# Side chains at the interface of a minibinder and a SUKH-4 protein

The target is a SUKH-4 family immunity protein from *Oceaniferula marina*.

Target sequence: MITPSNLLDGYIQRLVEDLPDDLRGLATELSEVVYYPEAVDWGLEAPPDVWAFLCDVGLPKSCPTMIDLDTDAQDLGNYIRIGSTNYGDSVCIEKSRGAVVYLEYEGYHSRHQINTSPLTFLGSICAYDKSALQATREAIRGIDPDAVSEGRWWHAATL

Starting binder sequence: QHVDLTDPEALLARHREDARIFRQQIEDYYADPGVYSNSEIVKIVNKHQVAEAIAKSLEELLAQ

Predicted starting complex, target first:
């Protein structure tokens, strides 16, 4: 079984390999990982290994498909904001389920699920191959079937 | 600005526009590297590649 740490290393290596030759000297900028040691205090209704994962493995700061993770998390009550979409939506971990969601920037901040958990979110990031989008969708379906239903973030990213 | 994730024509339009913006940002960087930090430019390049890939896939899908 591939561990979360091995998945993350492989993903970072692929991002580096995709850089234009003249930018490969900047590759360390893609290796940044955000760790969440404070997750034990967030009140997540999730299994303890989700907390250990967030503390010990972390998430890549640069994600495919227009998501960026912040260095600091922000407690919004029912959600922990960990980043944003390129369109201004807040990317969050939902305390009651441990799901990764986005809250729409405009309107009433409607909740939209990205992944069932931060672990399947990491798995989806690491499976993303921009050169083989249909294969990516099937790989993500094997990791988190709900993440690729029509209307979901990963379905739209693999069309 | 909400994106209807169930509308492939709206998604194509969005990813084409994103790709255009990212391409312009990359061109700006090569004209004057100080306009973006190292972290910013590598993220912009990655986002450009993804937007181009999704747009290409949607063009093929909609052409069927």
């Amino acid at each position: 079984m591939i561990t979360p740490s091995n998945l993350l290393d492989g993903y970072i290596q692929r991002l580096v390999e995709d850089l234009p030759d003249d930018l490969r000297g900047l590759a360390t900028e893609l290796s940044e990982v955000v760790y969440y040691p404070e997750a034990v205090d967030w009140g997540l209704e999730a299994p303890p290994d989700v907390w250990a994962f967030l503390c010990d493995v972390g998430l890549p700061k640069s994600c495919p498909t227009m998501i960026d993770l912040d260095t600091d998390a922000q407690d919004l009550g029912n959600y922990i904001r960990i980043g944003s979409t390129n369109y201004g939506d807040s990317v969050c971990i939902e305390k009651s389920r441990g799901a990764v969601v986005y809250l729409e920037y405009e309107g009433y901040h409607s909740r939209h699920q990205i992944n069932t958990s931060p672990l399947t979110f990491l798995g989806s990031i690491c499976a993303y191959d921009k050169s083989a989008l249909q294969a990516t969708r099937e790989a993500i379906r094997g990791i988190d079937p709900d993440a690729v239903s029509e209307g979901r973030w990963w379905h739209a990213a693999t069309l | 600005q909400h994106v209807d994730l169930t509308d492939p024509e709206a998604l194509l339009a969005r990813h084409r526009e994103d790709a255009r913006i990212f391409r312009q940002q990359i061109e700006d960087y090569y004209a004057d590297p100080g306009v973006y930090s190292n972290s910013e430019i590598v993220k912009i390049v990655n986002k450009h590649q993804v937007a181009e890939a999704i747009a290409k896939s949607l063009e093929e899908l909609l052409a069927q």

Every structure and binding outcome here comes from computation, and none from experiment.

## The binder's opening loop and the faces of its helices

In which direction does L11W push predicted binding? Sharply downward, so the starting design remains the parent sequence, the best so far and the basis for the next round. L11, in the binder's first helix, rests against target A156. Tryptophan keeps that contact and adds a hydrogen bond to the A156 backbone, while binder S39 meets target E29. These gains do not explain the loss, though the large ring may fit poorly in leucine's place.

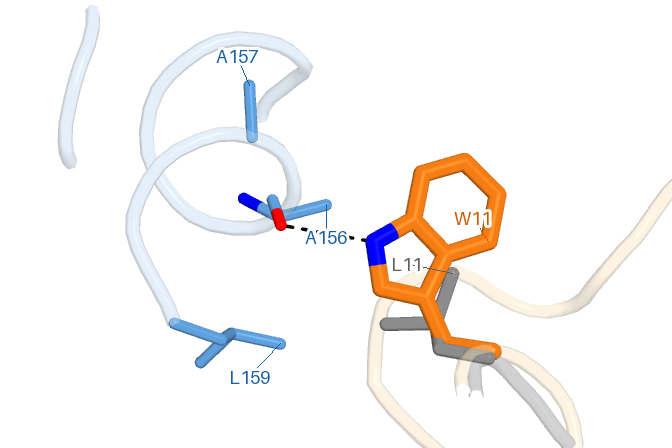
L11W beside target A156, A157 and L159, with the old side chain gray, the new one orange and the target's residues blue. In every panel, a dashed line is a polar contact in that particular model; the description keeps to bonds found in a majority of the models.

Does Q49R+L58M compromise predicted binding? Yes, severely, and no reliable bound arrangement emerges. In the parent sequence's second helix, Q49 hydrogen-bonds to the backbone of target D18 and lies against target K130, while L58 touches target L159. Arginine could bring an unwelcome positive charge near K130, but the methionine may be responsible too.

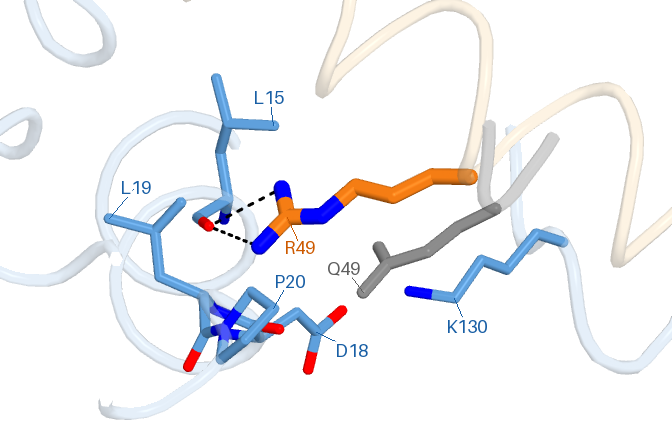
Q49R with target D18, K130 and neighboring residues.

In the computational model, does Q1I+L11F tighten or loosen the complex? It loosens it greatly, leaving the binder's placement uncertain. Q1, at the tip of the binder's opening loop, only grazes target Y87, Y105 and E106. An aromatic ring at position 11 again accompanies a loss, consistent with limited room beside target A156, although this round cannot separate the two substitutions.

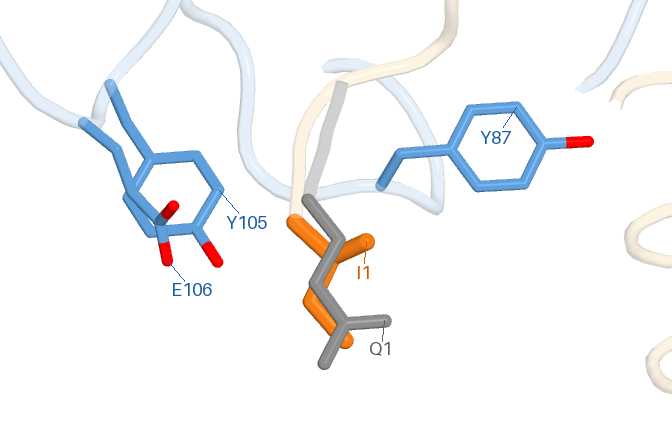
Q1I near target Y87, Y105 and E106.

Is A51I expected to reduce binding? No, binding holds about level, and the parent sequence stays. In the second helix, A51 hardly reaches target M66, whereas isoleucine settles against it. Binder S39 and V45 gain contacts with target E29 and L23, respectively, but binder L11 leaves target A156. The gains and the loss may offset each other.

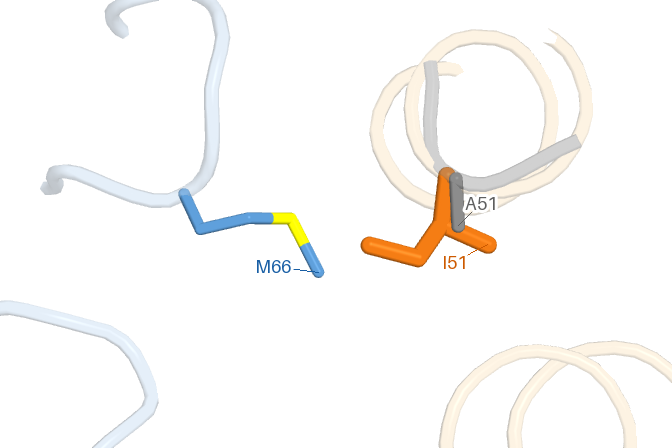
A51I next to target M66.

Which way does H15L move predicted binding? Hardly at all, and the substitution is not kept. H15, in the first helix, brushes target Y87, and leucine finds no lasting partner on the target. Binder L61 picks up target L159 as binder L5 loses target G151. The histidine's faint contact appears dispensable.

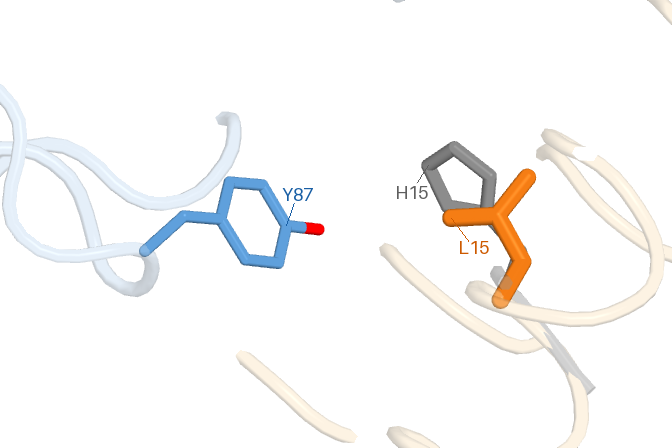
H15L near target Y87.

Is modelled binding compromised by Q1N+H15N? No, it is strengthened, and this design becomes the parent sequence. Binder N1 only skims target E106, and binder N15 makes no consistent contact with the target, so the direct contacts do not explain the gain. The smaller polar side chains may help the binder settle, but neither can be credited alone.

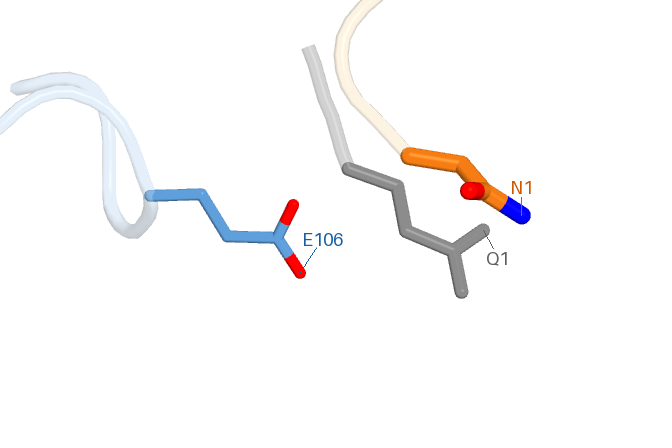
Q1N beside target E106.

## Around the target's M66 and Y87 loops

Does K43D+V50Q tighten or loosen the modelled complex? It loosens it greatly. Both positions lie in the second helix. Binder K43 sits near the like-charged target K61; aspartate hydrogen-bonds to target S62 but approaches another like charge, target D68. Binder V50 nestles among target T65, Y128 and K130, whereas glutamine lies against P64 instead.

Despite some new contacts nearby, hydrogen bonds from binder D18 to target Y87 and from binder K47 to target N86 disappear. Charge repulsion and the loss of valine's compact fit are both plausible causes.

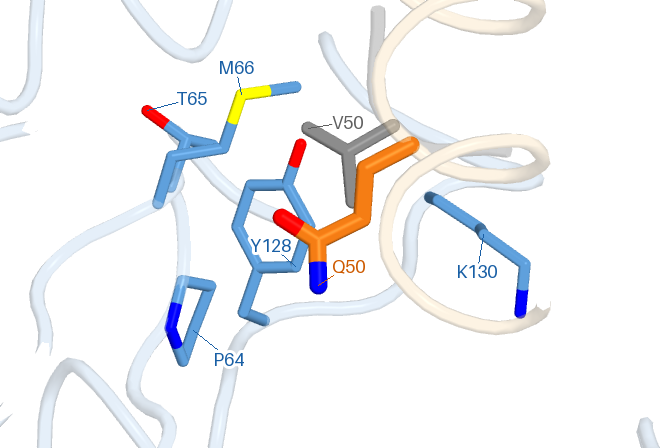
V50Q among target P64, T65, M66, Y128 and K130.

Does R14W reduce predicted binding to the target? Yes, it does. R14, in the first helix, leans on target Y87. Tryptophan preserves that contact and adds a hydrogen bond to the same residue, so the contacts alone do not account for the decline. Arginine's flexibility or charge may suit this spot better than a rigid ring.

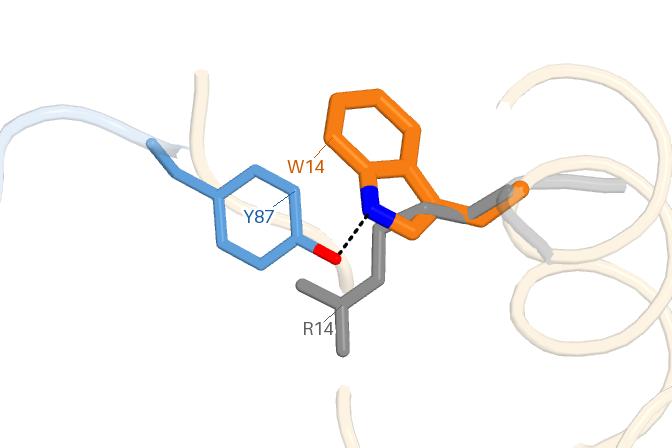
R14W against target Y87.

In which direction does T6S+F22W push computed binding? Far downward. T6, in the opening loop, touches target E150, and the smaller serine only just reaches E150 and G151. F22, in the first helix, rests on target M66, and tryptophan extends to N86 as well.

Binder D18 switches its hydrogen bond from target Y87 to N86, and binder K47 loses its own bond to N86. Although binder V3 and L5 gain contacts, the larger ring may disturb this polar network, and the loop's weaker hold on E150 may also matter.

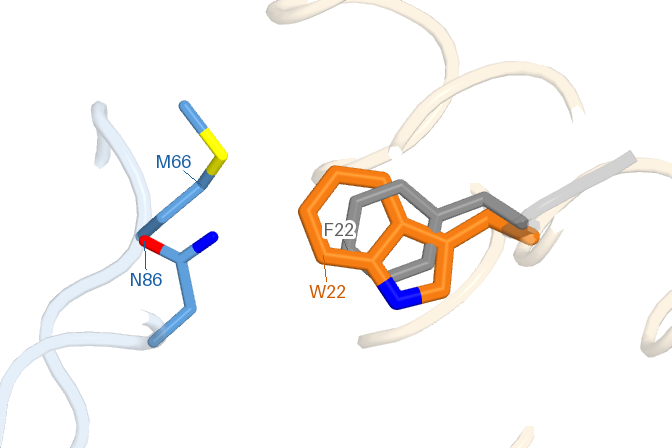
F22W beside target M66 and N86.

Does D18I in the binder compromise predicted binding? Yes, badly. This first-helix aspartate hydrogen-bonds to target Y87. Isoleucine lies against target M66 and Y87, and binder V50 also reaches M66, but a hydrocarbon side chain cannot make the hydrogen bond. Because the substitution comes alone, it suggests that the polar group is worth more here than added nonpolar contact.

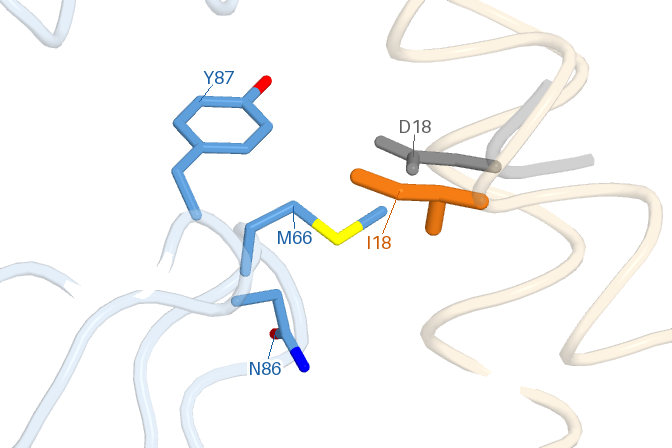
Binder D18I with target M66, N86 and Y87.

In the model, does A51D tighten or loosen the complex? It loosens it drastically, and no dependable binding geometry is found. Binder A51 sits just at the edge of target M66. Since isoleucine is tolerated here, size is an unlikely explanation. The cost more probably comes from placing a charge beside a nonpolar methionine.

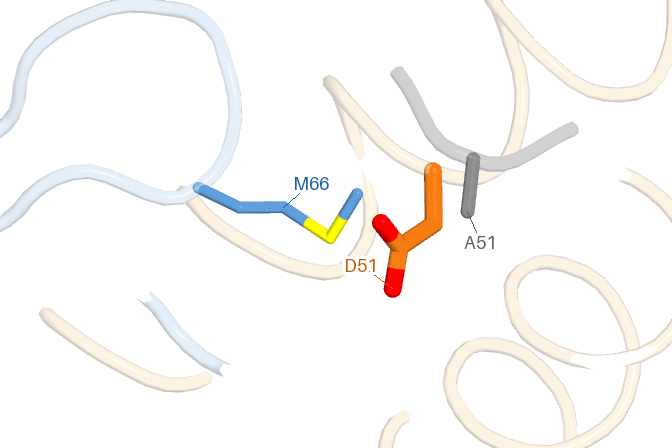
A51D near target M66.

## Along the binder's second helix

Is N46L predicted to reduce binding? No, it increases it, and the substitution joins Q1N+H15N in the parent sequence. Binder N46 makes only glancing contact with target L15, L19 and L30. Leucine fits against these and also reaches target D18 and P64. A nonpolar side chain of similar size probably suits this leucine-rich patch better than an amide, which gives up water to sit there.

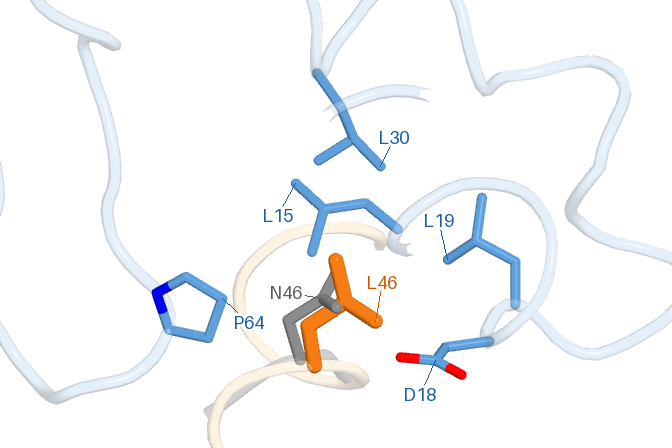
N46L among target L15, D18, L19, L30 and P64.

Where does N38S+I54Q push predicted binding? Nowhere much, and the pair is not carried forward. Serine at binder position 38 retains the asparagine's contacts with target L26 and E29. Glutamine at position 54 stays against target A157, as isoleucine does, and adds a hydrogen bond to its backbone. Binder V50 loses touch with target K130. Both positions seem accommodating, though opposing effects could be cancelling.

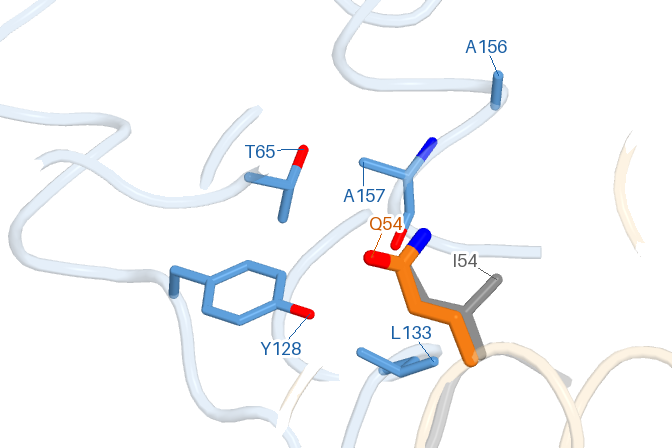
I54Q with target A157 and nearby T65, Y128, L133 and A156.

Does K47S+V50D compromise binding in the model? Yes, heavily. Binder K47 stretches along target P64, M66 and N86, forming a salt bridge with D68 and a hydrogen bond with N86. The short serine keeps only M66. Aspartate at position 50 retains target T65 and forms a salt bridge with K130, but gives up valine's contacts with P64 and Y128.

Binder D18 again shifts from target Y87 to N86, and binder T6 leaves target E150, while binder N1 and V3 gain contacts with Y87. The new interactions apparently cannot replace the old, though the blame cannot be divided between the substitutions.

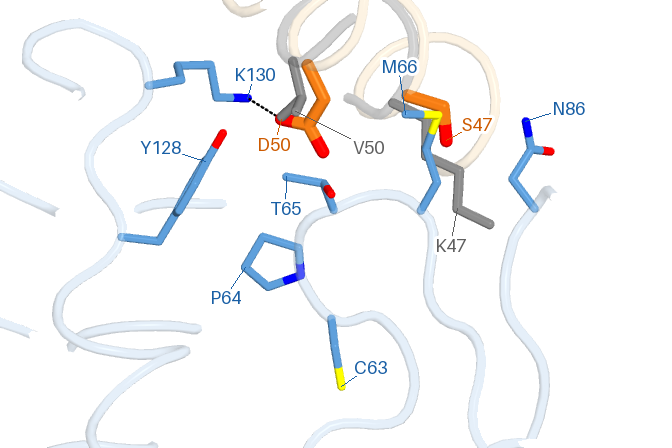
K47S+V50D with target P64, T65, M66, N86, Y128 and K130.

Does S39N tighten or loosen the computed complex? Neither; it is about unchanged, and the parent sequence stands. Serine and asparagine both lie against target E29. Binder K43 gains a salt bridge with target D68 and binder V45 reaches target L19 and L23, while binder N38 loses E29. Either small polar residue appears to serve.

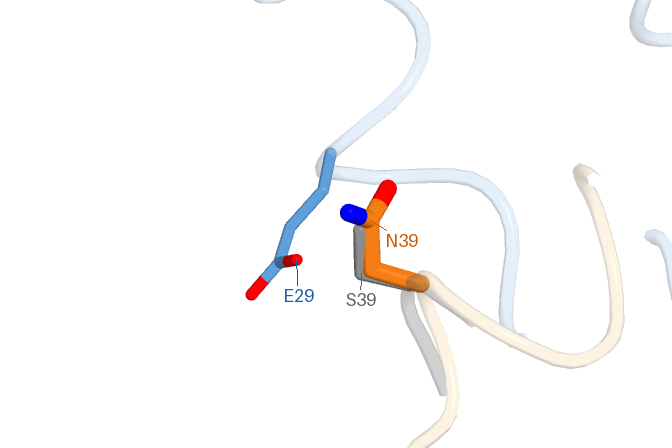
S39N beside target E29.

Does K47E+A51G reduce expected binding? Yes, it reduces it. Glutamate at binder position 47 touches target T65 and M66 and hydrogen-bonds to the M66 backbone, but lacks lysine's bonds to D68 and N86. Glycine at position 51 loses alanine's faint contact with M66. Binder K43 gains hydrogen bonds, while binder L5 slips off target W153. Reversing the charge near D68 may be costly, and glycine may also destabilize the helix.

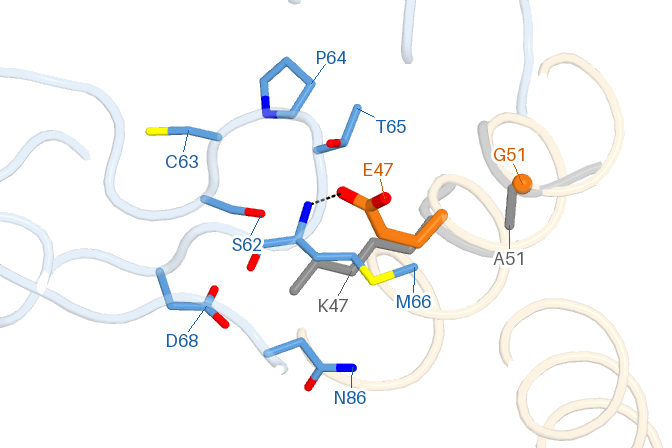
K47E+A51G with target T65, M66, D68 and N86.

## What the target asks of a binder

The best design carries Q1N+H15N+N46L and is predicted to bind far better than the starting design.

Its sequence: NHVDLTDPEALLARNREDARIFRQQIEDYYADPGVYSNSEIVKIVLKHQVAEAIAKSLEELLAQ

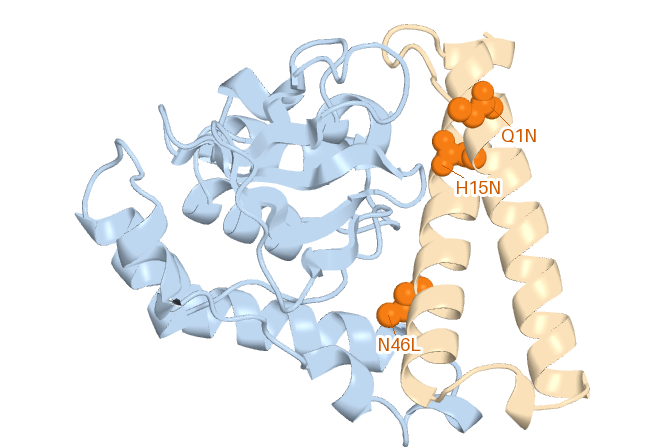
The whole final complex, with the target pale blue, the binder pale orange and the side chains that differ from the start as orange spheres.

The predictions favor a nonpolar center on the binder's second helix. Leucine at position 46 fills the patch around target L15, L19, L30 and P64, and is the only substitution that helps when tested alone. Binder V42 shares this patch, and V50 sits among target P64, T65, Y128 and K130.

Around that center, they favor specific polar partners: binder D18 for target Y87, binder K47 for target D68 and N86, and binder Q49 for target K130 and the backbone of target D18. Binder L11 and R14 are best left against target A156 and Y87, with F22 on target M66. The evidence for positions 22, 47, 49 and 50 is less direct, since they change only in pairs. Asparagines at binder positions 1 and 15 are favored together, while positions 38, 39 and 54 appear to accept the polar alternatives tried.

The predictions argue against tryptophan at binder positions 11 and 14, isoleucine in place of binder D18, and a negative charge at position 51. An extra hydrogen bond or salt bridge is not enough to favor a design, especially when it displaces interactions already there.